Scientist: The target is a DUF1062 domain-containing protein from Anaerocolumna, or possibly one domain of it. Its sequence is: MQKTILWEIVPLNQPTITKNCSKCSTKCTFITTGNFRINANQSKVDVWLIYQCRKCKTTWNMSILSRVNPTSIPPDLYRKFLCNDEELARKYAFDANIHAQNNVNLDYEEVEYEVSGDIIRLTDLNESIQVQLRSNYPMDIRVDKILSRKLGISRSSIKRLGLCGKIIINNEKEIWKTTLCNDLIITILP

The starting design is a 66-residue minibinder: GDEAEIRRDTRNNLIYGFEYYLQQPGDELSDEDKKEMRDLIKLLEAHPEGDPEVNAKAKEKLKAMN

Co-folded model of the target and the binder:
């Protein structure tokens, strides 16, 4: 008989980007400010999410909406842009597609997170268990890192357990390479 | 510096937002809401470099508009 438990991944900060900084004249880490810039000229709206170079604080604006008709923006969404709604800014900070449209890629290396849910002690396991791994935000974070933290064992131990079939992720053949995604089920055998 | 730029951007967004809502047709806004928005615009305009407390007050009004 298999038990099913839920682990939720809750990020504590946002991913970063790396790009050339015109002021520093080199590649630098940029961090989101959580603030939007809005311009409305001639009945068209532009919205950007403002990033800052970590080193020199110069800004870079990531395009969210470009030259859209304001009547096409749901009123609740528009109000959130205008007031720098924190949850909306976080949502865009994690949006890989909009970053790719701006020719930048997200870097999750410095993202801190918590893993909530019941503790599993591998030494006490007498039956298989399924873990549903869930996050409100898509994150390119390695599942072996999450398992290592939550189970209290090394990532090399996670790899060995995966190779011998003791840890299985949605029939993925190389669990030590799997990143967090929707509907991820982890099976742990005794 | 760059923190000042963010304060100014926030101020400008808020002014624009209140002006946008004041220009909407119909009677969805009460006379009290319209007066408060006009007063907040004047207060925001009085701080061209952006003031954190004024910005916060204006954000609270904009959030309360549902």
């Amino acid at each position: 008989m298999q038990k099913t438990i839920l682990w939720e991944i809750v990020p504590l900060n946002q991913p970063t980007i790396t790009k050339n900084c015109s002021k520093c004249s080199t590649k630098c880490t940029f961090i989101t400010t959580g603030n939007f810039r809005i311009n409305a000229n001639q009945s068209k709206v532009d919205v950007w999410l403002i990033y800052q170079c970590r080193k020199c604080k110069t800004t870079w604006n990531m395009s969210i909406l470009s030259r859209v008709n304001p009547t096409s923006i749901p009123p609740d969404l528009y109000r959130k842009f205008l007031c720098n709604d924190e949850e909306l800014a976080r949502k865009y900070a994690f949006d890989a597609n909009i970053h790719a449209q701006n020719n930048v890629n997200l870097d999750y290396e410095e993202v801190e997170y918590e893993v909530s849910g019941d503790i599993i002690r591998l030494t006490d396991l007498n039956e298989s268990i399924q873990v549903q791994l869930r996050s409100n935000y898509p994150m390119d974070i390695r599942v072996d890192k999450i398992l290592s933290r939550k189970l209290g064992i090394s990532r090399s131990s996670i790899k060995r357990l995966g190779l011998c079939g003791k840890i299985i992720i949605n029939n993925e053949k190389e669990i030590w390479k799997t990143t967090l995604c929707n509907d991820l089920i982890i099976t742990i055998l005794p | 510096g760059d923190e000042a730029e963010i304060r100014r951007d926030t101020r400008n967004n808020l002014i624009y937002g209140f002006e946008y809502y004041l220009q909407q047709p119909g009677d969805e806004l009460s006379d009290e809401d319209k007066k408060e928005m006009r007063d907040l615009i004047k207060l925001l305009e009085a701080h061209p470099e952006g003031d954190p407390e004024v910005n916060a007050k204006a954000k609270e009004k904009l959030k309360a508009m549902n």

Where does it sit?

Colleague: Its first helix crosses the target's strand residues Asn35 to Ile38 and Thr59, while its third meets a target helix carrying Tyr78, Arg79, Leu82 and Cys83. All structures and effects here come from a prediction model, and real binding may differ. Each design is compared with the parent, the best one so far.

Scientist: Met65, in the binder's tail, makes no consistent contact with the target. What does Met65Gln do?

Colleague: Predicted affinity is much higher, and this becomes the parent. The backbones of binder residues 65 and 63 now hydrogen-bond to the target's Arg79, and the binder's Tyr16 bonds to target Asn41. Since the new bond at 65 uses the backbone, glutamine may help indirectly, by settling the tail.

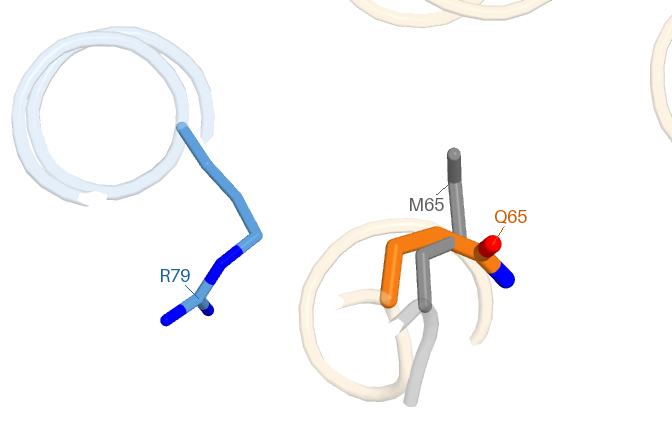
Met65Gln near target Arg79, with the old side chain gray, the new one orange and target residues blue. These views use one predicted model apiece and draw its polar contacts as dashes; the description keeps to bonds found in a majority of the models.

Scientist: Ile6 rests against the target's Thr33 and Asn35, and Thr10 grazes its Asn35 and Asn84. What about Ile6Leu with Thr10His?

Colleague: Predicted binding is about level, so the parent stays. Leucine meets target Thr33 and Ile50, and histidine meets Asn84, but hydrogen bonds to target Ile38 and Asn41 disappear. Gains and losses may cancel.

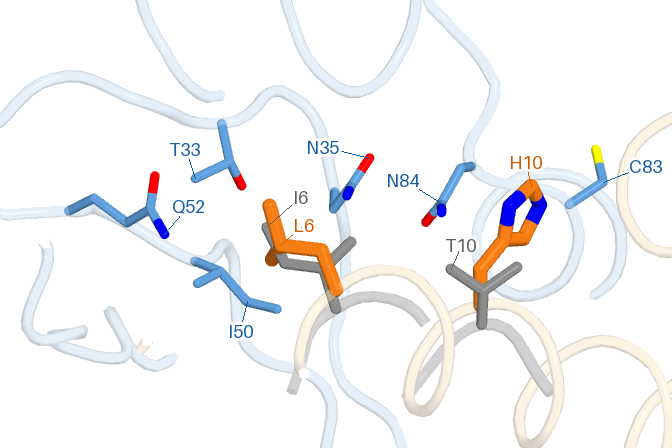
Ile6Leu and Thr10His with target Thr33, Asn35, Ile50, Gln52, Cys83 and Asn84.

Scientist: Asp2 lies against the target's Lys57, and Tyr20 against its Tyr78. How do Asp2Lys and Tyr20Ile fare together?

Colleague: The design ranks far worse, and the model cannot place it reliably. Lysine might repel Lys57, and isoleucine gives up an aromatic pairing, but either could be responsible.

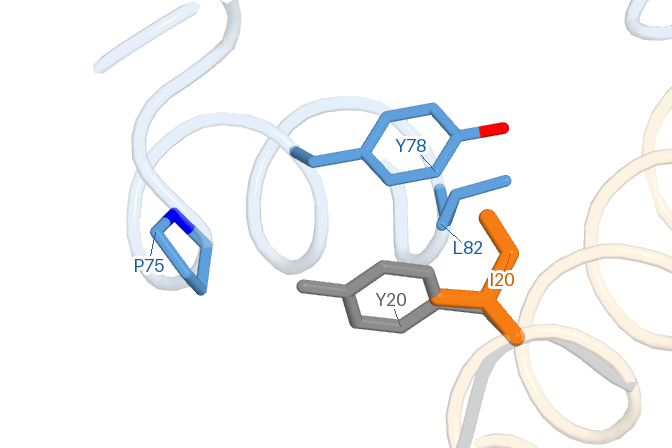
Tyr20Ile laid onto the parent's pose, with target Pro75, Tyr78 and Leu82.

Scientist: Gln24 sits in a binder loop without any lasting target contact. What happens with Gln24Phe?

Colleague: It is predicted to impair binding greatly. Phenylalanine finds no partner either, and the binder's Tyr16 loses touch with target Asn39 and Asn41. The contacts do not explain why the effect is so large.

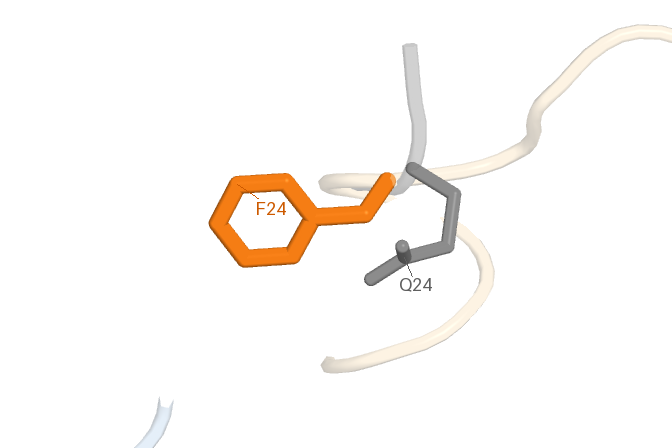
Gln24Phe, with no target residue near enough to draw.

Scientist: Glu5 forms a salt bridge with the target's Arg37 and a hydrogen bond with its Thr59, while Thr10 makes only glancing contact. What of Glu5Arg plus Thr10Val?

Colleague: Predicted affinity is essentially unchanged, and the parent stays. Arginine loses the salt bridge but keeps the bond to Thr59, and valine remains peripheral. The binder's Asp2 gains contacts with target Thr58 and Thr59, which may compensate.

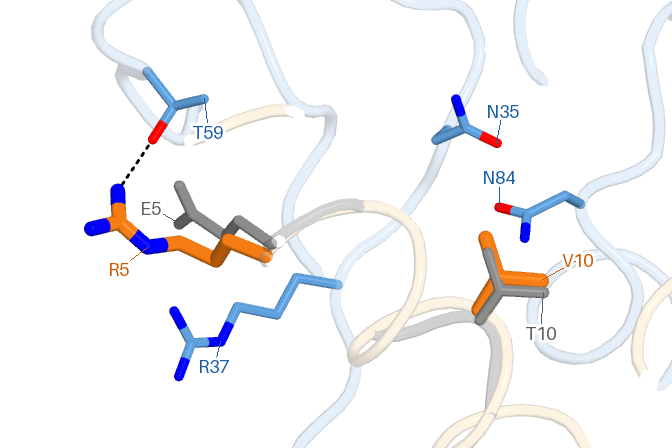
Glu5Arg and Thr10Val with target Asn35, Arg37, Thr59 and Asn84.

Scientist: The binder's Lys59 and Lys63 both touch target Cys83, and the backbone of Lys63 bonds to target Arg79. What do Lys59Arg and Lys63Glu give?

Colleague: The pair is predicted to bind better, and both replacements carry forward. Arg59 adds a hydrogen bond to the backbone of Cys83, while Glu63 keeps the earlier contacts. Arginine's branched tip suits backbone carbonyls, and a negative charge may suit the surroundings of Arg79, though their shares cannot be separated.

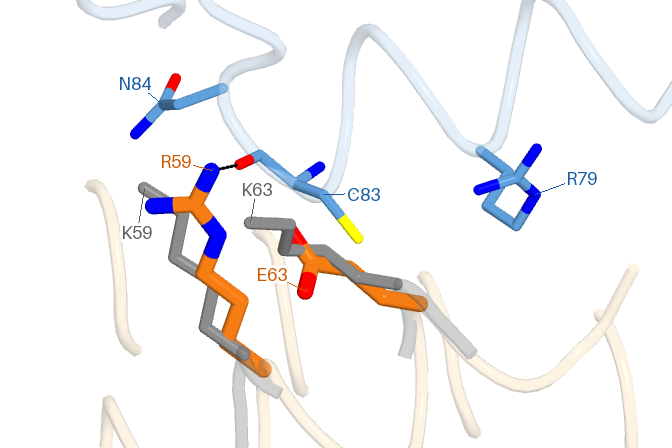
Lys59Arg and Lys63Glu with target Arg79, Cys83 and Asn84.

Scientist: Asn13 hydrogen-bonds to the target backbone at Phe36 and Ile38, and touches Ile38 and Leu82. And Asn13Ala?

Colleague: It is computed to be strongly unfavorable. The binder shifts, with alanine still touching Ile38 and its backbone bonding to target Tyr78, while Glu5 loses its bond to target Thr59. Asparagine's amide can both donate and accept hydrogen bonds, so it probably holds the helix in register with the strand, which a methyl group cannot do.

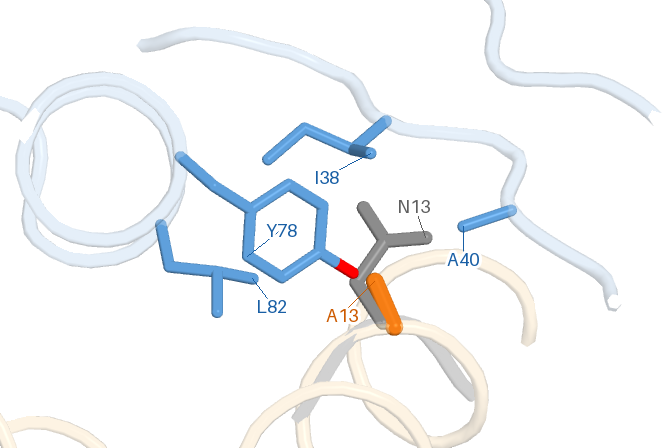
Asn13Ala, with the old binder laid onto the new pose, beside target Ile38, Ala40, Tyr78 and Leu82.

Scientist: Back to Glu5, which pairs with target Arg37 and Thr59. What does Glu5Met do?

Colleague: Predicted affinity is much lower. Methionine leans on Thr59 with neither the salt bridge nor the hydrogen bond, and the binder's Glu63 loses its link to target Arg79. Given the earlier arginine design, polar bonding may matter more here than negative charge itself.

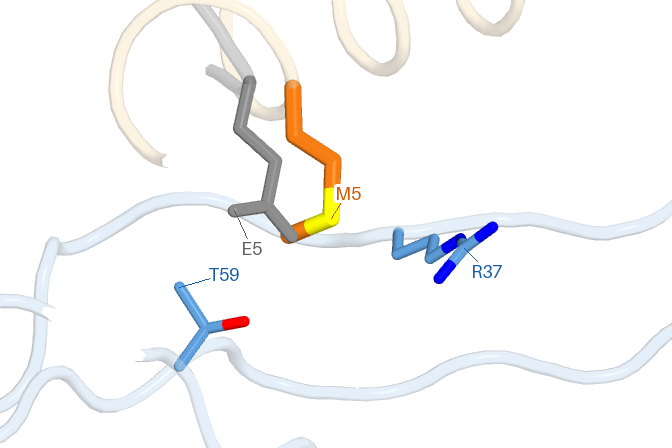
Glu5Met with target Arg37 and Thr59.

Scientist: Leu62 contacts the target's Cys83, and the backbone of Gln65 bonds to its Arg79. How about Leu62Ile with Gln65Arg?

Colleague: That design is predicted to bind far worse. Isoleucine touches target Arg79, Leu82 and Cys83, but binder residues 65 and 63 lose their bonds to Arg79, and Arg59 loses its bond to Cys83. Charge repulsion from the new arginine or isoleucine's branching near the backbone might upset this network.

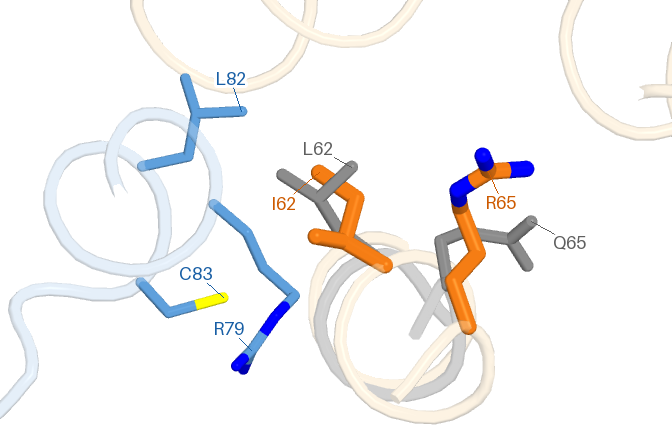
Leu62Ile and Gln65Arg with target Arg79, Leu82 and Cys83.

Scientist: What about Leu62Tyr alone, at that same contact with target Cys83?

Colleague: It ranks much worse, and no dependable arrangement of the complex emerges. The ring is probably too bulky for the space against the target helix.

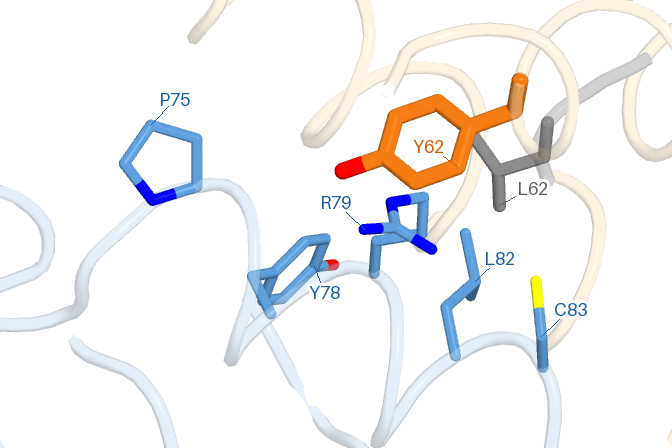
Leu62Tyr with target Pro75, Tyr78, Arg79, Leu82 and Cys83.

Scientist: The binder's Arg59 bonds to the backbone of target Cys83, which Leu62 also touches. What comes of Arg59Val with Leu62Trp?

Colleague: They are computed to be highly unfavorable, leaving the binder's placement uncertain. Valine cannot make arginine's hydrogen bond, and tryptophan may crowd the site as tyrosine seems to.

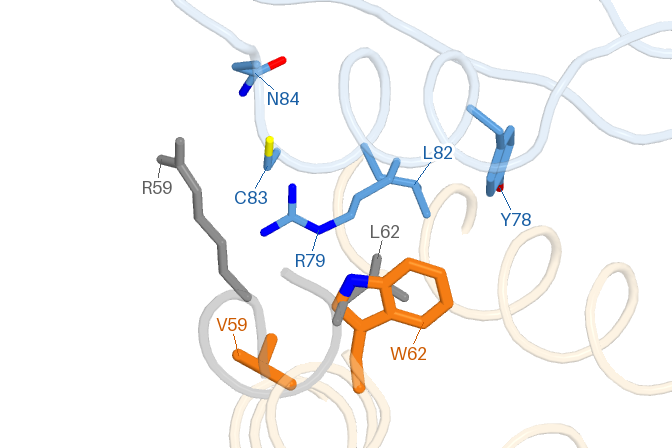
Arg59Val and Leu62Trp with target Tyr78, Arg79, Leu82, Cys83 and Asn84.

Scientist: Next is Glu5Arg, at the contact with target Arg37 and Thr59, joined by Asn66Gln, at a terminal residue with no regular partner. What is the result?

Colleague: Predicted affinity falls steeply. Arginine again keeps the Thr59 bond without the salt bridge, and glutamine only brushes target Arg79. The earlier Glu5Arg design held level, so the accompanying replacement or the different parent presumably matters, but the contacts do not show how.

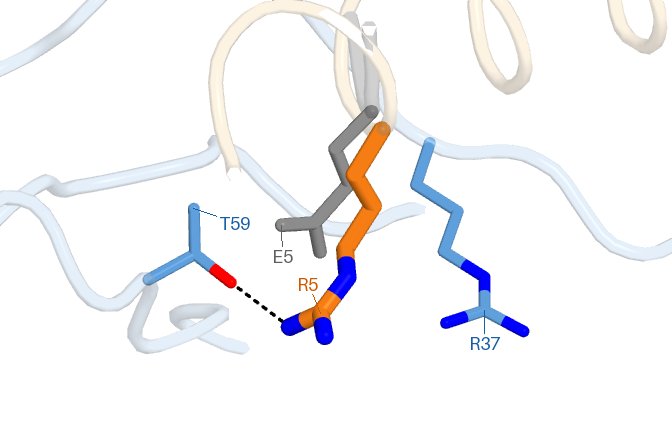
Glu5Arg with target Arg37 and Thr59.

Scientist: The binder's Arg59 bonds to target Cys83, and Glu63 touches Cys83 and bonds to Arg79 through its backbone. What about Arg59Gln with Glu63Lys?

Colleague: They are predicted to impair binding severely, with no trustworthy docking. Lys63 is present in earlier parents that dock well, which casts suspicion on glutamine, shorter than arginine and uncharged, or on the combination.

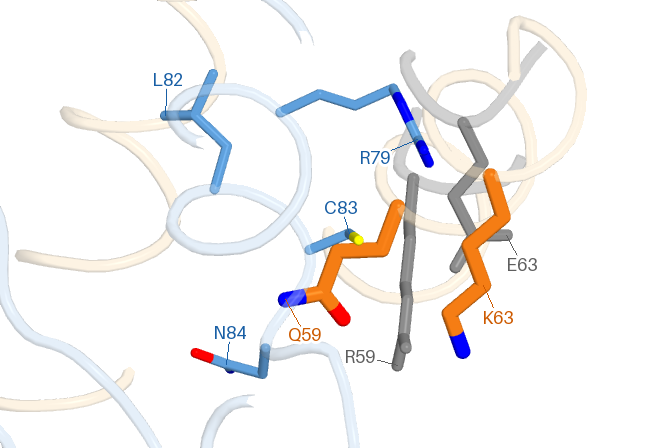
Arg59Gln and Glu63Lys with target Arg79, Leu82, Cys83 and Asn84.

Scientist: Asn13 bonds to the target's strand backbone, and Arg59 to its Cys83. How do Asn13Pro and Arg59Tyr do?

Colleague: The design ranks far worse, and its position on the target is unresolved. Proline lacks the side-chain amide and tends to break helices, while tyrosine removes arginine's charged tip. Either could account for it.

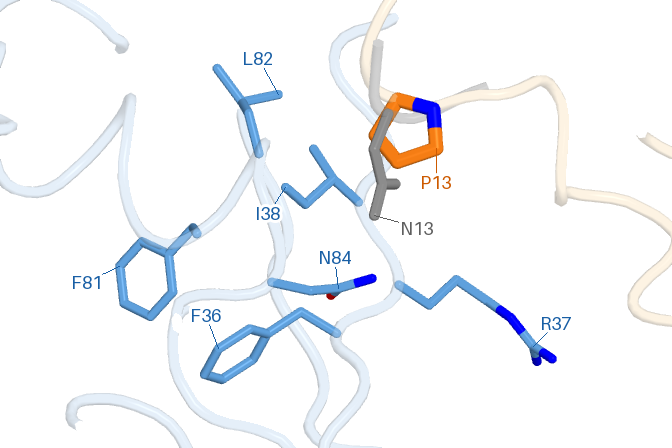
Asn13Pro laid onto the parent's pose, with target Phe36, Arg37, Ile38, Phe81, Leu82 and Asn84.

Scientist: And Tyr20Ile with Arg59Phe, changing the binder's contacts with target Tyr78 and Cys83?

Colleague: This is predicted to bind much worse, again without a reliable structure. Phenylalanine's ring cannot replace arginine's hydrogen bond, and isoleucine may fit Tyr78 poorly. Neither replacement appears alone, so the blame stays open.

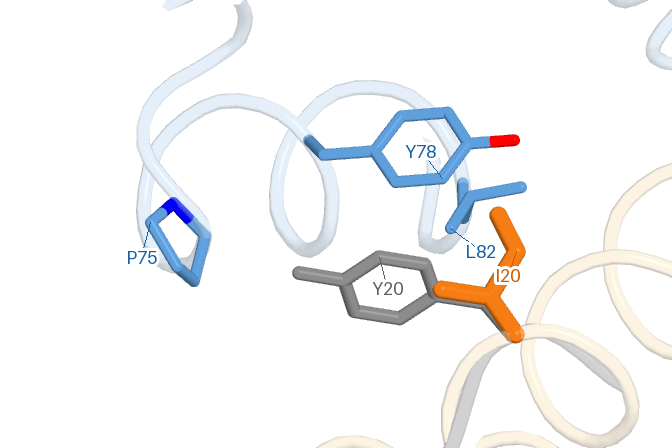
Tyr20Ile laid onto the parent's pose, with target Pro75, Tyr78 and Leu82.

Scientist: Asp9 forms a salt bridge with the target's Arg37. Tyr16 lies along target residues Ile38 to Asn41 and hydrogen-bonds to Asn41. What do Asp9Ala and Tyr16Leu do?

Colleague: They are predicted to improve binding, and both are kept. Alanine only skims target Phe36, Arg37 and Ile50, while leucine nestles against Ile38, Ala40 and Leu82. The binder's Thr10 and Arg59 gain hydrogen bonds to target Asn84, and Leu62 touches Leu82. A snugger hydrophobic fit may outweigh the lost polar contacts, though neither replacement can be credited alone.

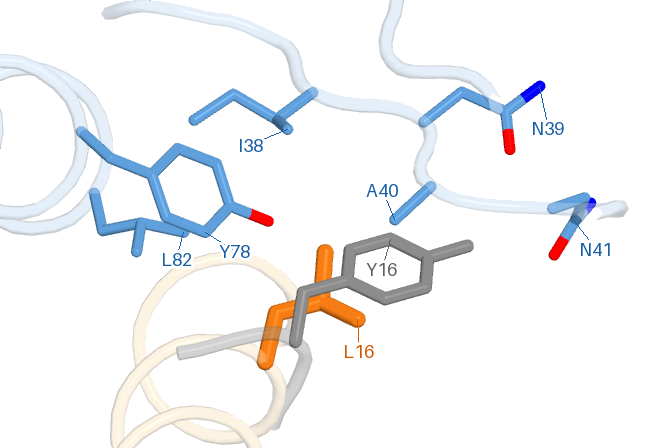
Tyr16Leu with target Ile38, Asn39, Ala40, Asn41, Tyr78 and Leu82.

Scientist: Which design is best overall?

Colleague: That last one, which carries Asp9Ala, Tyr16Leu, Lys59Arg, Lys63Glu and Met65Gln. It is predicted to bind far better than the start, with a confidently modelled interface. Its sequence is: GDEAEIRRATRNNLILGFEYYLQQPGDELSDEDKKEMRDLIKLLEAHPEGDPEVNAKAREKLEAQN

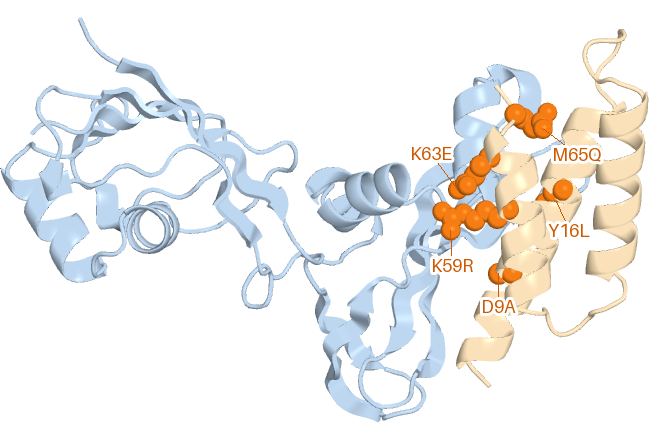
The final complex, with the target pale blue, the binder pale orange and side chains that differ from the start as orange spheres.

Scientist: So what does this target want from a binder?

Colleague: On the first helix, the predictions favor Asn13 for the target's strand backbone and Glu5 for its Arg37 and Thr59. They also favor leucine at 16, against target Ile38, Ala40 and Leu82, together with alanine at 9. Tyr20 against target Tyr78 seems worth keeping, although it is never replaced alone, while positions 6 and 10 look more tolerant.

At the other end, they favor Arg59 reaching the target backbone at Cys83 and Asn84, leucine at 62 against Leu82 and Cys83, and Glu63 and Gln65 offering their backbones to Arg79. They disfavor removing the amide at 13, methionine at 5, phenylalanine at 24 and large rings at 62. Every design with an uncharged residue at 59 also ranks far worse, though always alongside another replacement.